# A nanobody against a putative quinol monooxygenase

The starting design is a nanobody (VHH) that sits across helices and strands of its target, a putative quinol monooxygenase from Sphingomonadaceae. All structures and outcomes here reflect how a computer model sees the interface, and none is a laboratory measurement.

Target sequence: MPDLQHGSIATLIEFTVDVARLDEFLAYMAEVAPGTRSFAGNLGFWTYADPENPAHVVHHVAWDSLASQLRYMEWRESTGVFDMIRSFIIEGPQLTYWQLTDIY

Starting nanobody: QVQLVESGGGVVQPGRSLRLSCAASGSTSGILILGWYRQAPGKQRELVASIERAFGTTNYADSVKGRFTISRDNSKNTMYLQMNSLKPEDTAVYYCYAKAPQLDSGGRLGTYDYWGQGTQVTVSS

Predicted starting complex, target first:
Amino acid sequence: MPDLQHGSIATLIEFTVDVARLDEFLAYMAEVAPGTRSFAGNLGFWTYADPENPAHVVHHVAWDSLASQLRYMEWRESTGVFDMIRSFIIEGPQLTYWQLTDIY
Amino acid sequence: QVQLVESGGGVVQPGRSLRLSCAASGSTSGILILGWYRQAPGKQRELVASIERAFGTTNYADSVKGRFTISRDNSKNTMYLQMNSLKPEDTAVYYCYAKAPQLDSGGRLGTYDYWGQGTQVTVSS
Repeated sequence: MPDLQHGSIATLIEFTVDVARLDEFLAYMAEVAPGTRSFAGNLGFWTYADPENPAHVVHHVAWDSLASQLRYMEWRESTGVFDMIRSFIIEGPQLTYWQLTDIY
Repeated sequence: QVQLVESGGGVVQPGRSLRLSCAASGSTSGILILGWYRQAPGKQRELVASIERAFGTTNYADSVKGRFTISRDNSKNTMYLQMNSLKPEDTAVYYCYAKAPQLDSGGRLGTYDYWGQGTQVTVSS
């Protein structure tokens, strides 16, 4: 059964990284993203890039509950990963919270 | 569920500095934004500075850019406002502010604003 259901939480994070450091950013994400995907309550982690600007990205992260997402945020803050990600960013980030209502 | 306690307000001469502190307690793991607002007599409450928790993005009112600096302790839910080159126009009650998501009793996601009690800053010659 899919784990996504009514009431699941999504975060969308839109930003642009320094294009000169894009490969470094992607290498760093490859290092840290498995920790996000394995964190308790994670339902998925999808990354999107603007086809006309690969440095302009959206990260879509899904959680079984708000509580899981909040524990994840606390963990990542304590490890300094968010500080490192911020160091690549030249525009944004814009973080928004969404609640899943319907699945078709 | 978030409690905010300010300190550091007072009376100073123009051109001097003050540093405000805000300690957040309670359900602090969900804080998305920490910030400072101010309200002068007869005016609406206005944003002074904010810091986004996850990525550290800061935002400043134009009137304070270059003079005020918001910061936070990485390991704590404490933030600071360093106010340099103070002007009489900076006189106001300064409020610590937090925004955090919460589910209501029906399970619906919302975002909520939390406010401290305010601390008076007076800049007078």

Numbering runs sequentially along each chain rather than following an antibody scheme. In CDR1, Ser29 rests against target Glu74 and Leu32 against target Tyr97. In CDR2, Phe55 lies on target Pro93 and makes a backbone hydrogen bond to target Arg86, while Arg53 joins framework Arg72 in forming salt bridges with target Glu77. CDR3 brings Pro101, Leu103 and Leu109 up to target Leu66, with Gly107 and Leu109 making backbone hydrogen bonds to target Gln99. All substitutions are in the binder.

## CDR1 and CDR3 around target Leu66, Leu70 and Tyr97

The first trial is p.Gly30Asp, and its predicted effect on binding is strongly negative. Gly30 in CDR1 only grazes target Leu70, yet with aspartate there the model cannot place the binder confidently. A carboxylate beside a leucine may lose water without gaining a polar partner.

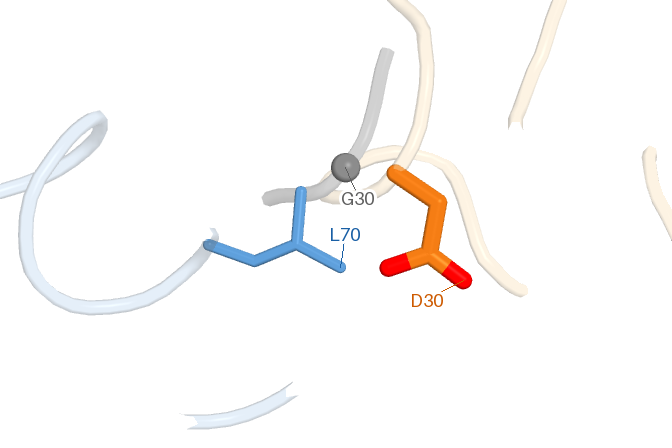
The p.Gly30Asp substitution beside target Leu70, with the old side chain in gray, the new one in orange and target residues in blue. Dashes in these pictures mark polar contacts in a single prediction; only those that persist from model to model count as bonds in the text.

With p.Arg108Thr, the complex is predicted to be about as tight as with the best design so far, still the starting one. Either side chain at this CDR3 position just brushes target Gln99, so the arginine seems to contribute little. Binder Leu103 loses contact with target Leu66 at no evident cost, and the substitution is not kept.

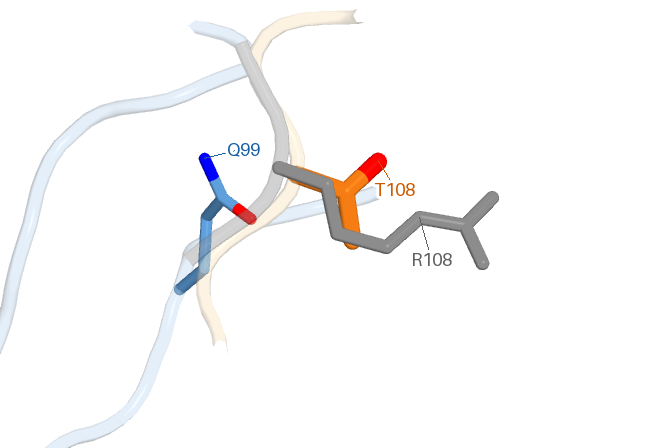
Close-up of p.Arg108Thr with target Gln99.

Against the best design so far, p.Leu109Asp is predicted to bind more weakly. Leu109 nestles among target Ile9, Leu66, Tyr97, Trp98 and Gln99, whereas the aspartate variant has no reliable pose. This largely hydrophobic site probably accommodates a charge poorly.

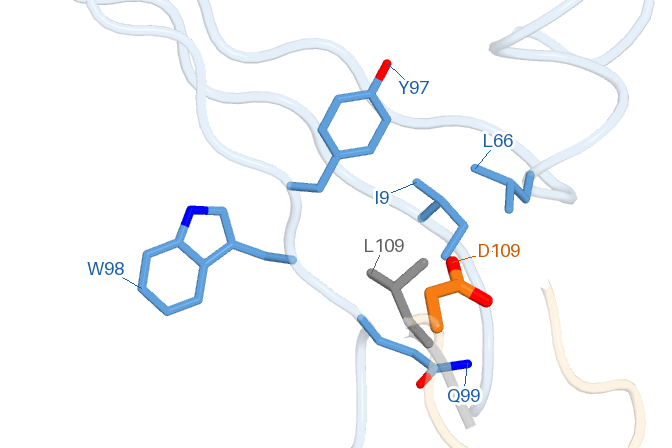
The p.Leu109Asp variant laid onto the earlier pose, with target Ile9, Leu66, Tyr97, Trp98 and Gln99.

The computed effect of p.Pro101Phe is neutral. The ring keeps proline's contacts with target Leu66 and Tyr97 and also reaches Leu70. Binder Arg53 and Phe55 pick up target Met73 and Leu95, respectively, but Ser29 leaves target Glu74, Arg72 loses its salt bridge and Leu109 leaves target Tyr97. Gains and losses may cancel, and proline stays.

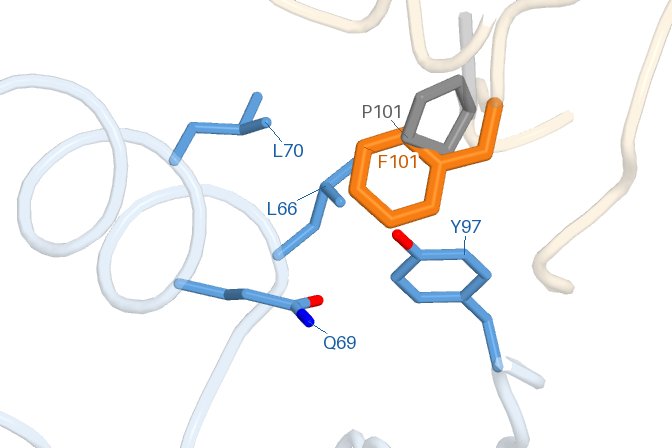
Close-up of p.Pro101Phe with target Leu66, Gln69, Leu70 and Tyr97.

The complex bearing p.Leu109Ala is predicted to be much looser than with the best design so far. No dependable pose remains, presumably because a methyl group cannot fill the space leucine occupies between target Ile9, Leu66 and Tyr97. Being nonpolar is apparently not enough here.

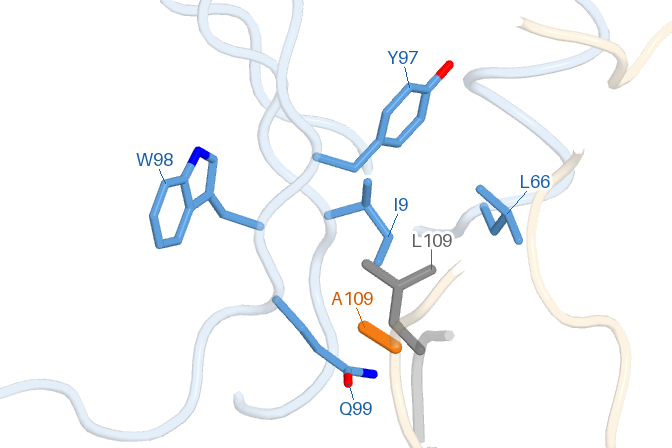
The p.Leu109Ala variant laid onto the earlier pose, with target Ile9, Leu66, Tyr97, Trp98 and Gln99.

Next, p.Leu32Phe is predicted to bind more strongly than the best design so far. Leucine touches only target Tyr97, while phenylalanine spans Leu95 as well, and binder Thr111 now settles against target Tyr97 too. A broad ring plausibly covers this hydrophobic strand surface more fully. Phe32 is carried forward.

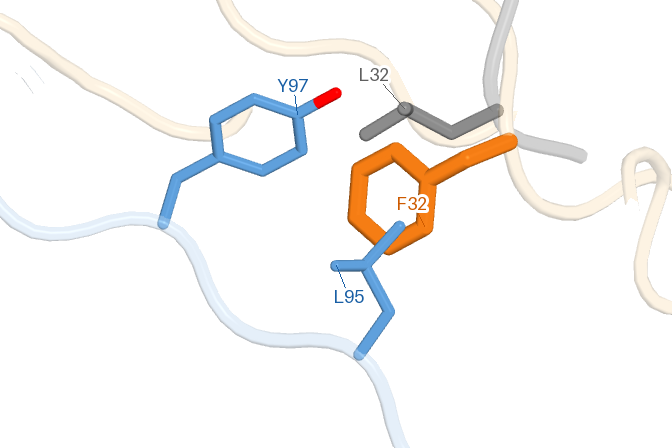
Close-up of p.Leu32Phe with target Leu95 and Tyr97.

## Across the interface, from target Phe82 to Gln99

For p.Phe55Tyr + p.Pro101Glu, the modelled effect on binding is strongly negative. In the Phe32 design, Phe55 sits among target Ile13, Phe82, Ile85, Arg86 and Pro93, and Pro101 lies against target Leu66 and Tyr97. The variant cannot be placed with confidence. Each substitution brings a polar group to a mostly nonpolar patch, so either or both could be responsible.

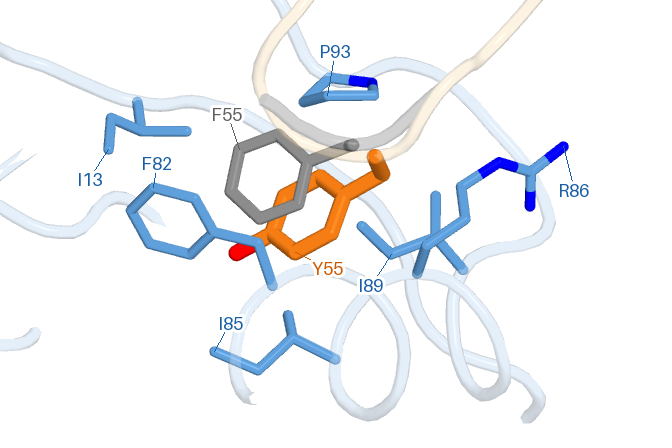
The p.Phe55Tyr substitution, with the variant laid onto the earlier pose, among target Ile13, Phe82, Ile85, Arg86, Ile89 and Pro93.

With p.Gly30Ala, the complex is expected to be about as tight as with the best design so far. The methyl group firms up the contact with target Leu70 without a clear benefit, so glycine stays. Since alanine is tolerated, the trouble with aspartate probably lies in its charge or greater size.

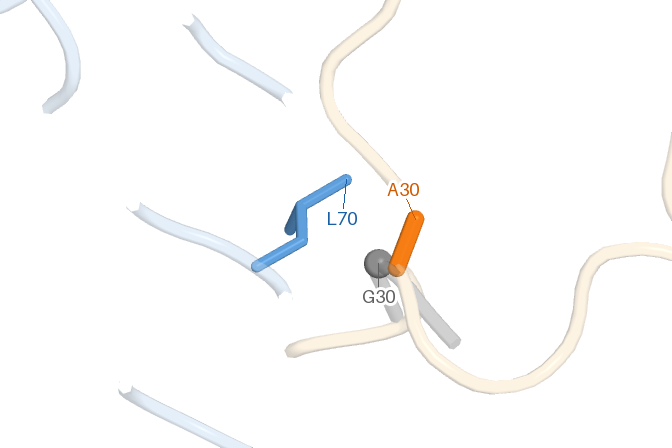
Close-up of p.Gly30Ala with target Leu70.

Compared with the best design so far, p.Leu109Tyr is predicted to bind far more weakly. Leucine here contacts target Ile9, Tyr97, Trp98 and Gln99, and tyrosine leaves no trustworthy pose. Taken with the alanine and aspartate results, this suggests a site selective for both shape and hydrophobicity.

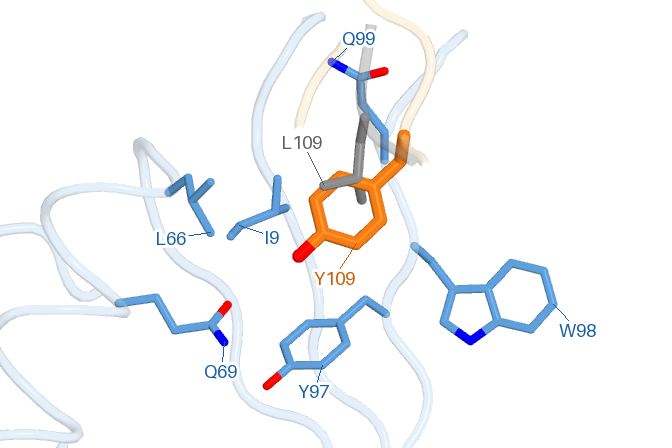
Close-up of p.Leu109Tyr with target Ile9, Leu66, Gln69, Tyr97, Trp98 and Gln99.

The predicted effect of p.Arg53Glu + p.Leu109Phe is strongly negative, and the binder's placement becomes uncertain. Glutamate puts a like charge where Arg53 pairs with target Glu77, while phenylalanine puts a rigid ring where leucine fits against target Ile9 and Tyr97. Both are plausible liabilities, and this trial cannot separate them.

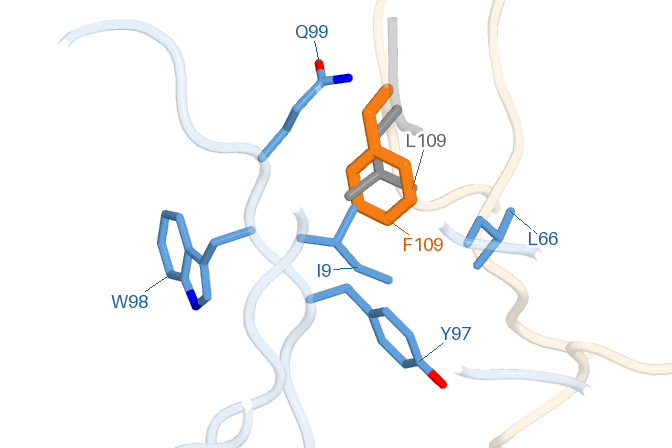
Close-up of p.Leu109Phe with target Ile9, Leu66, Tyr97, Trp98 and Gln99.

The complex bearing p.Ala54His is predicted to be tighter than with the best design so far. Alanine at this CDR2 position reaches only target Phe82, whereas histidine also meets Met73. The imidazole ring likely fills spare room against these aromatic and sulfur-containing side chains. His54 is kept alongside Phe32.

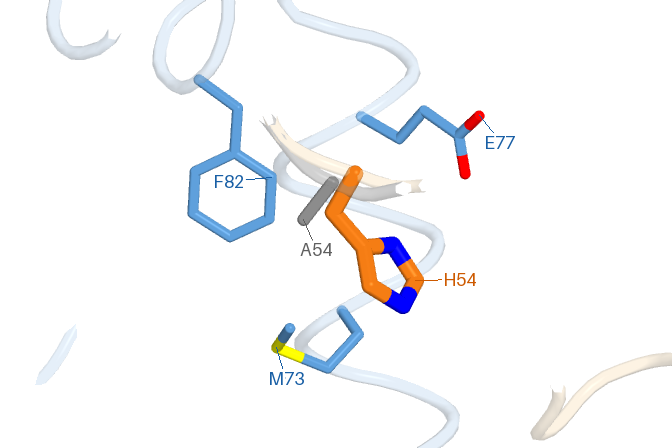
Close-up of p.Ala54His with target Met73, Glu77 and Phe82.

The reversion p.Phe32Leu gives weaker computed binding than the best design so far. Leucine keeps target Tyr97 but gives up Leu95, while binder Thr57 and Thr111 lose their respective contacts with target Pro93 and Tyr97. The ring's predicted advantage therefore holds with His54 present.

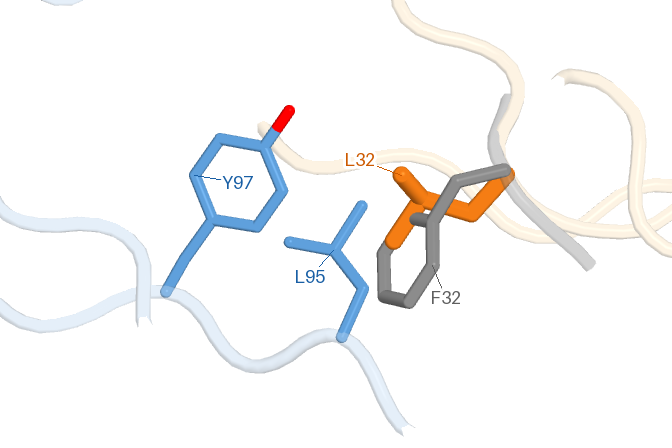
Close-up of p.Phe32Leu with target Leu95 and Tyr97.

The effect of p.Phe32Val + p.Arg53Tyr on predicted binding is strongly negative. Valine, like leucine, falls short of target Leu95, and tyrosine merely skims target Glu77 where arginine forms a salt bridge. The same Thr57 and Thr111 contacts disappear, and binder Phe55 leaves target Ile85. Lost packing and lost charge pairing may both contribute.

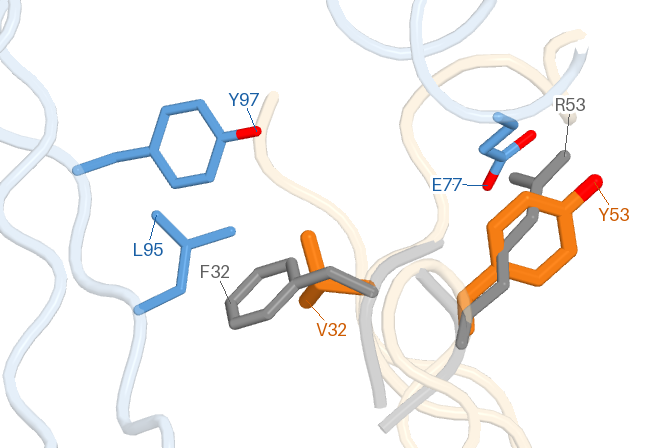
Close-up of p.Phe32Val + p.Arg53Tyr with target Glu77, Leu95 and Tyr97.

With p.Thr57Val + p.Leu109Trp, the modelled complex is much looser than with the best design so far. Valine keeps threonine's contacts with target Arg86 and Pro93, but tryptophan retains only target Ile9 and Gln99, losing Tyr97, Trp98 and the backbone hydrogen bond. Gly107 loses its bond to target Gln99 too, and Leu103 leaves target Leu66. New packing by Arg53 and His54 does not compensate. The bulky indole may displace CDR3, though neither substitution is tested alone.

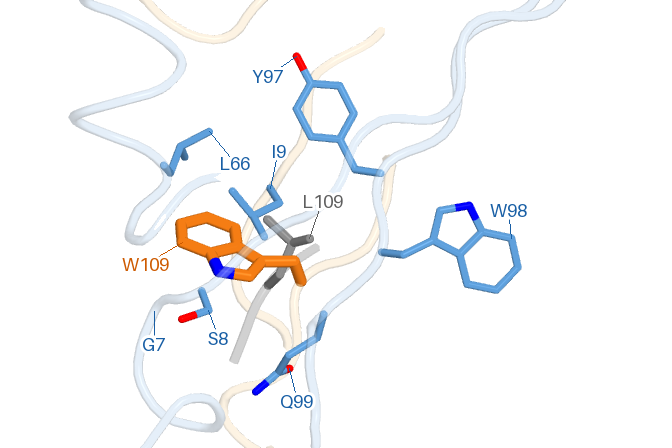
Close-up of p.Leu109Trp with target Gly7, Ser8, Ile9, Leu66, Tyr97, Trp98 and Gln99.

## CDR2 near target Pro93, and the CDR3 contacts

Against the best design so far, p.Ile33Asn + p.Phe55Val is predicted to bind more strongly. Position 33 in CDR1 has no lasting target contact before or after. Val55 keeps target Phe82, Arg86 and Pro93 but gives up Ile13 and Ile85. Binder Thr57 now reaches target Gly92, and framework Asn74 packs against and hydrogen-bonds to target Glu77, while Leu103 leaves target Leu66. A smaller side chain may let this side of the binder settle differently, but this trial alone cannot assign the credit. Both substitutions are carried forward.

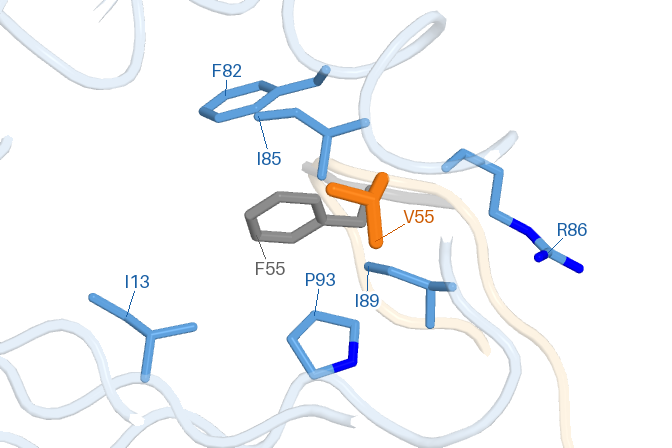
Close-up of p.Phe55Val with target Ile13, Phe82, Ile85, Arg86, Ile89 and Pro93.

The computed effect of p.Pro101Leu is negative. Leucine touches target Leu66 and Tyr97 just as proline does. Binder Leu103 regains target Leu66, and Val55 trades packing on target Arg86 for a backbone hydrogen bond, but Phe32 loses target Leu95 and Glu52 loses target Pro93. The local contacts do not explain the outcome, and with phenylalanine tolerated earlier, size alone seems an unlikely cause.

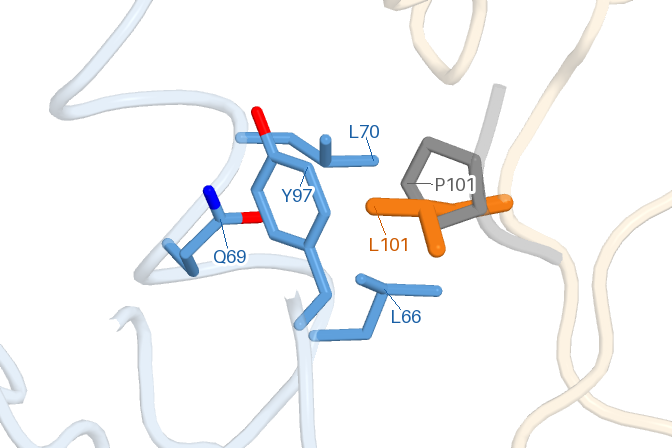
Close-up of p.Pro101Leu with target Leu66, Gln69, Leu70 and Tyr97.

The complex bearing p.Val55Phe is predicted to be looser than with the best design so far. The ring regains target Ile85, and a backbone hydrogen bond replaces the packing against target Arg86. However, binder Thr57 loses target Gly92 and Asn74 loses target Glu77. Because Asn33 stays in place, this trial isolates an advantage for valine, probably through those other contacts.

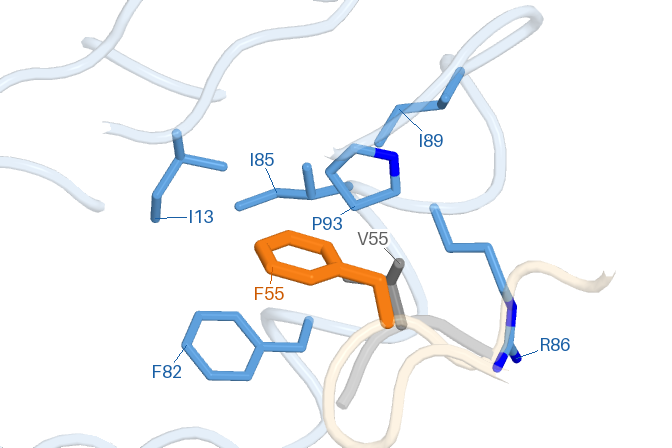
Close-up of p.Val55Phe with target Ile13, Phe82, Ile85, Arg86, Ile89 and Pro93.

Predicted binding with p.Arg108Ser is roughly equivalent to that of the best design so far. Serine, like arginine, hardly reaches target Gln99. Binder Val55 gains a backbone hydrogen bond to target Arg86 while Thr57 loses contact with that residue, and the substitution is not kept.

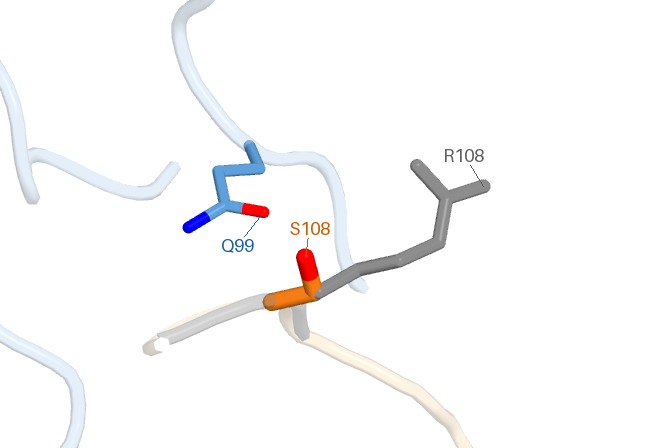
Close-up of p.Arg108Ser with target Gln99.

## The whole interface

The best design overall carries p.Leu32Phe + p.Ile33Asn + p.Ala54His + p.Phe55Val. It has a confidently modelled interface and is predicted to bind far better than the starting design.

Final nanobody: QVQLVESGGGVVQPGRSLRLSCAASGSTSGIFNLGWYRQAPGKQRELVASIERHVGTTNYADSVKGRFTISRDNSKNTMYLQMNSLKPEDTAVYYCYAKAPQLDSGGRLGTYDYWGQGTQVTVSS

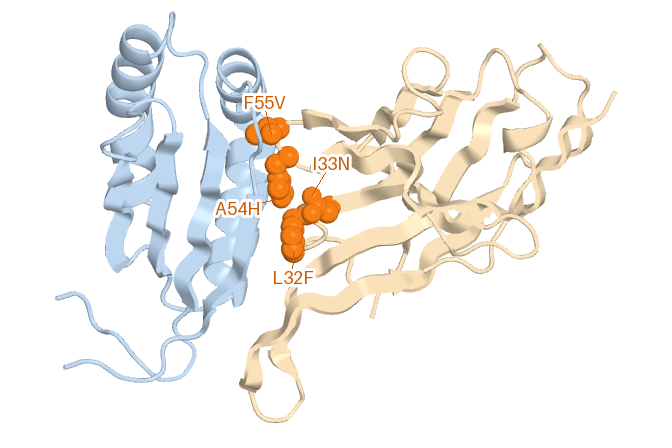
The final complex, with the target in pale blue, the binder in pale orange and side chains that differ from the start as orange spheres.

On the target's strand surface, the predictions favor leucine at binder position 109, against target Ile9, Leu66, Tyr97, Trp98 and Gln99, with the backbone hydrogen bonds from Gly107 and Leu109 to target Gln99 intact. They also favor an aromatic ring at binder position 32, spanning target Leu95 and Tyr97. Proline serves well at binder position 101, while 108 tolerates small polar replacements.

In CDR2, they favor histidine at 54 against target Met73 and Phe82, and a compact valine at 55, with Thr57 reaching target Gly92 and Pro93. Arg53 and framework Asn74 provide polar partners for target Glu77. Arg53 looks worth keeping, although it is only ever replaced together with another residue, and Asn33 has no demonstrated role of its own.

The predictions argue against aspartate at binder position 30, smaller aliphatic residues at 32, leucine at 101, and small, charged or aromatic replacements for Leu109.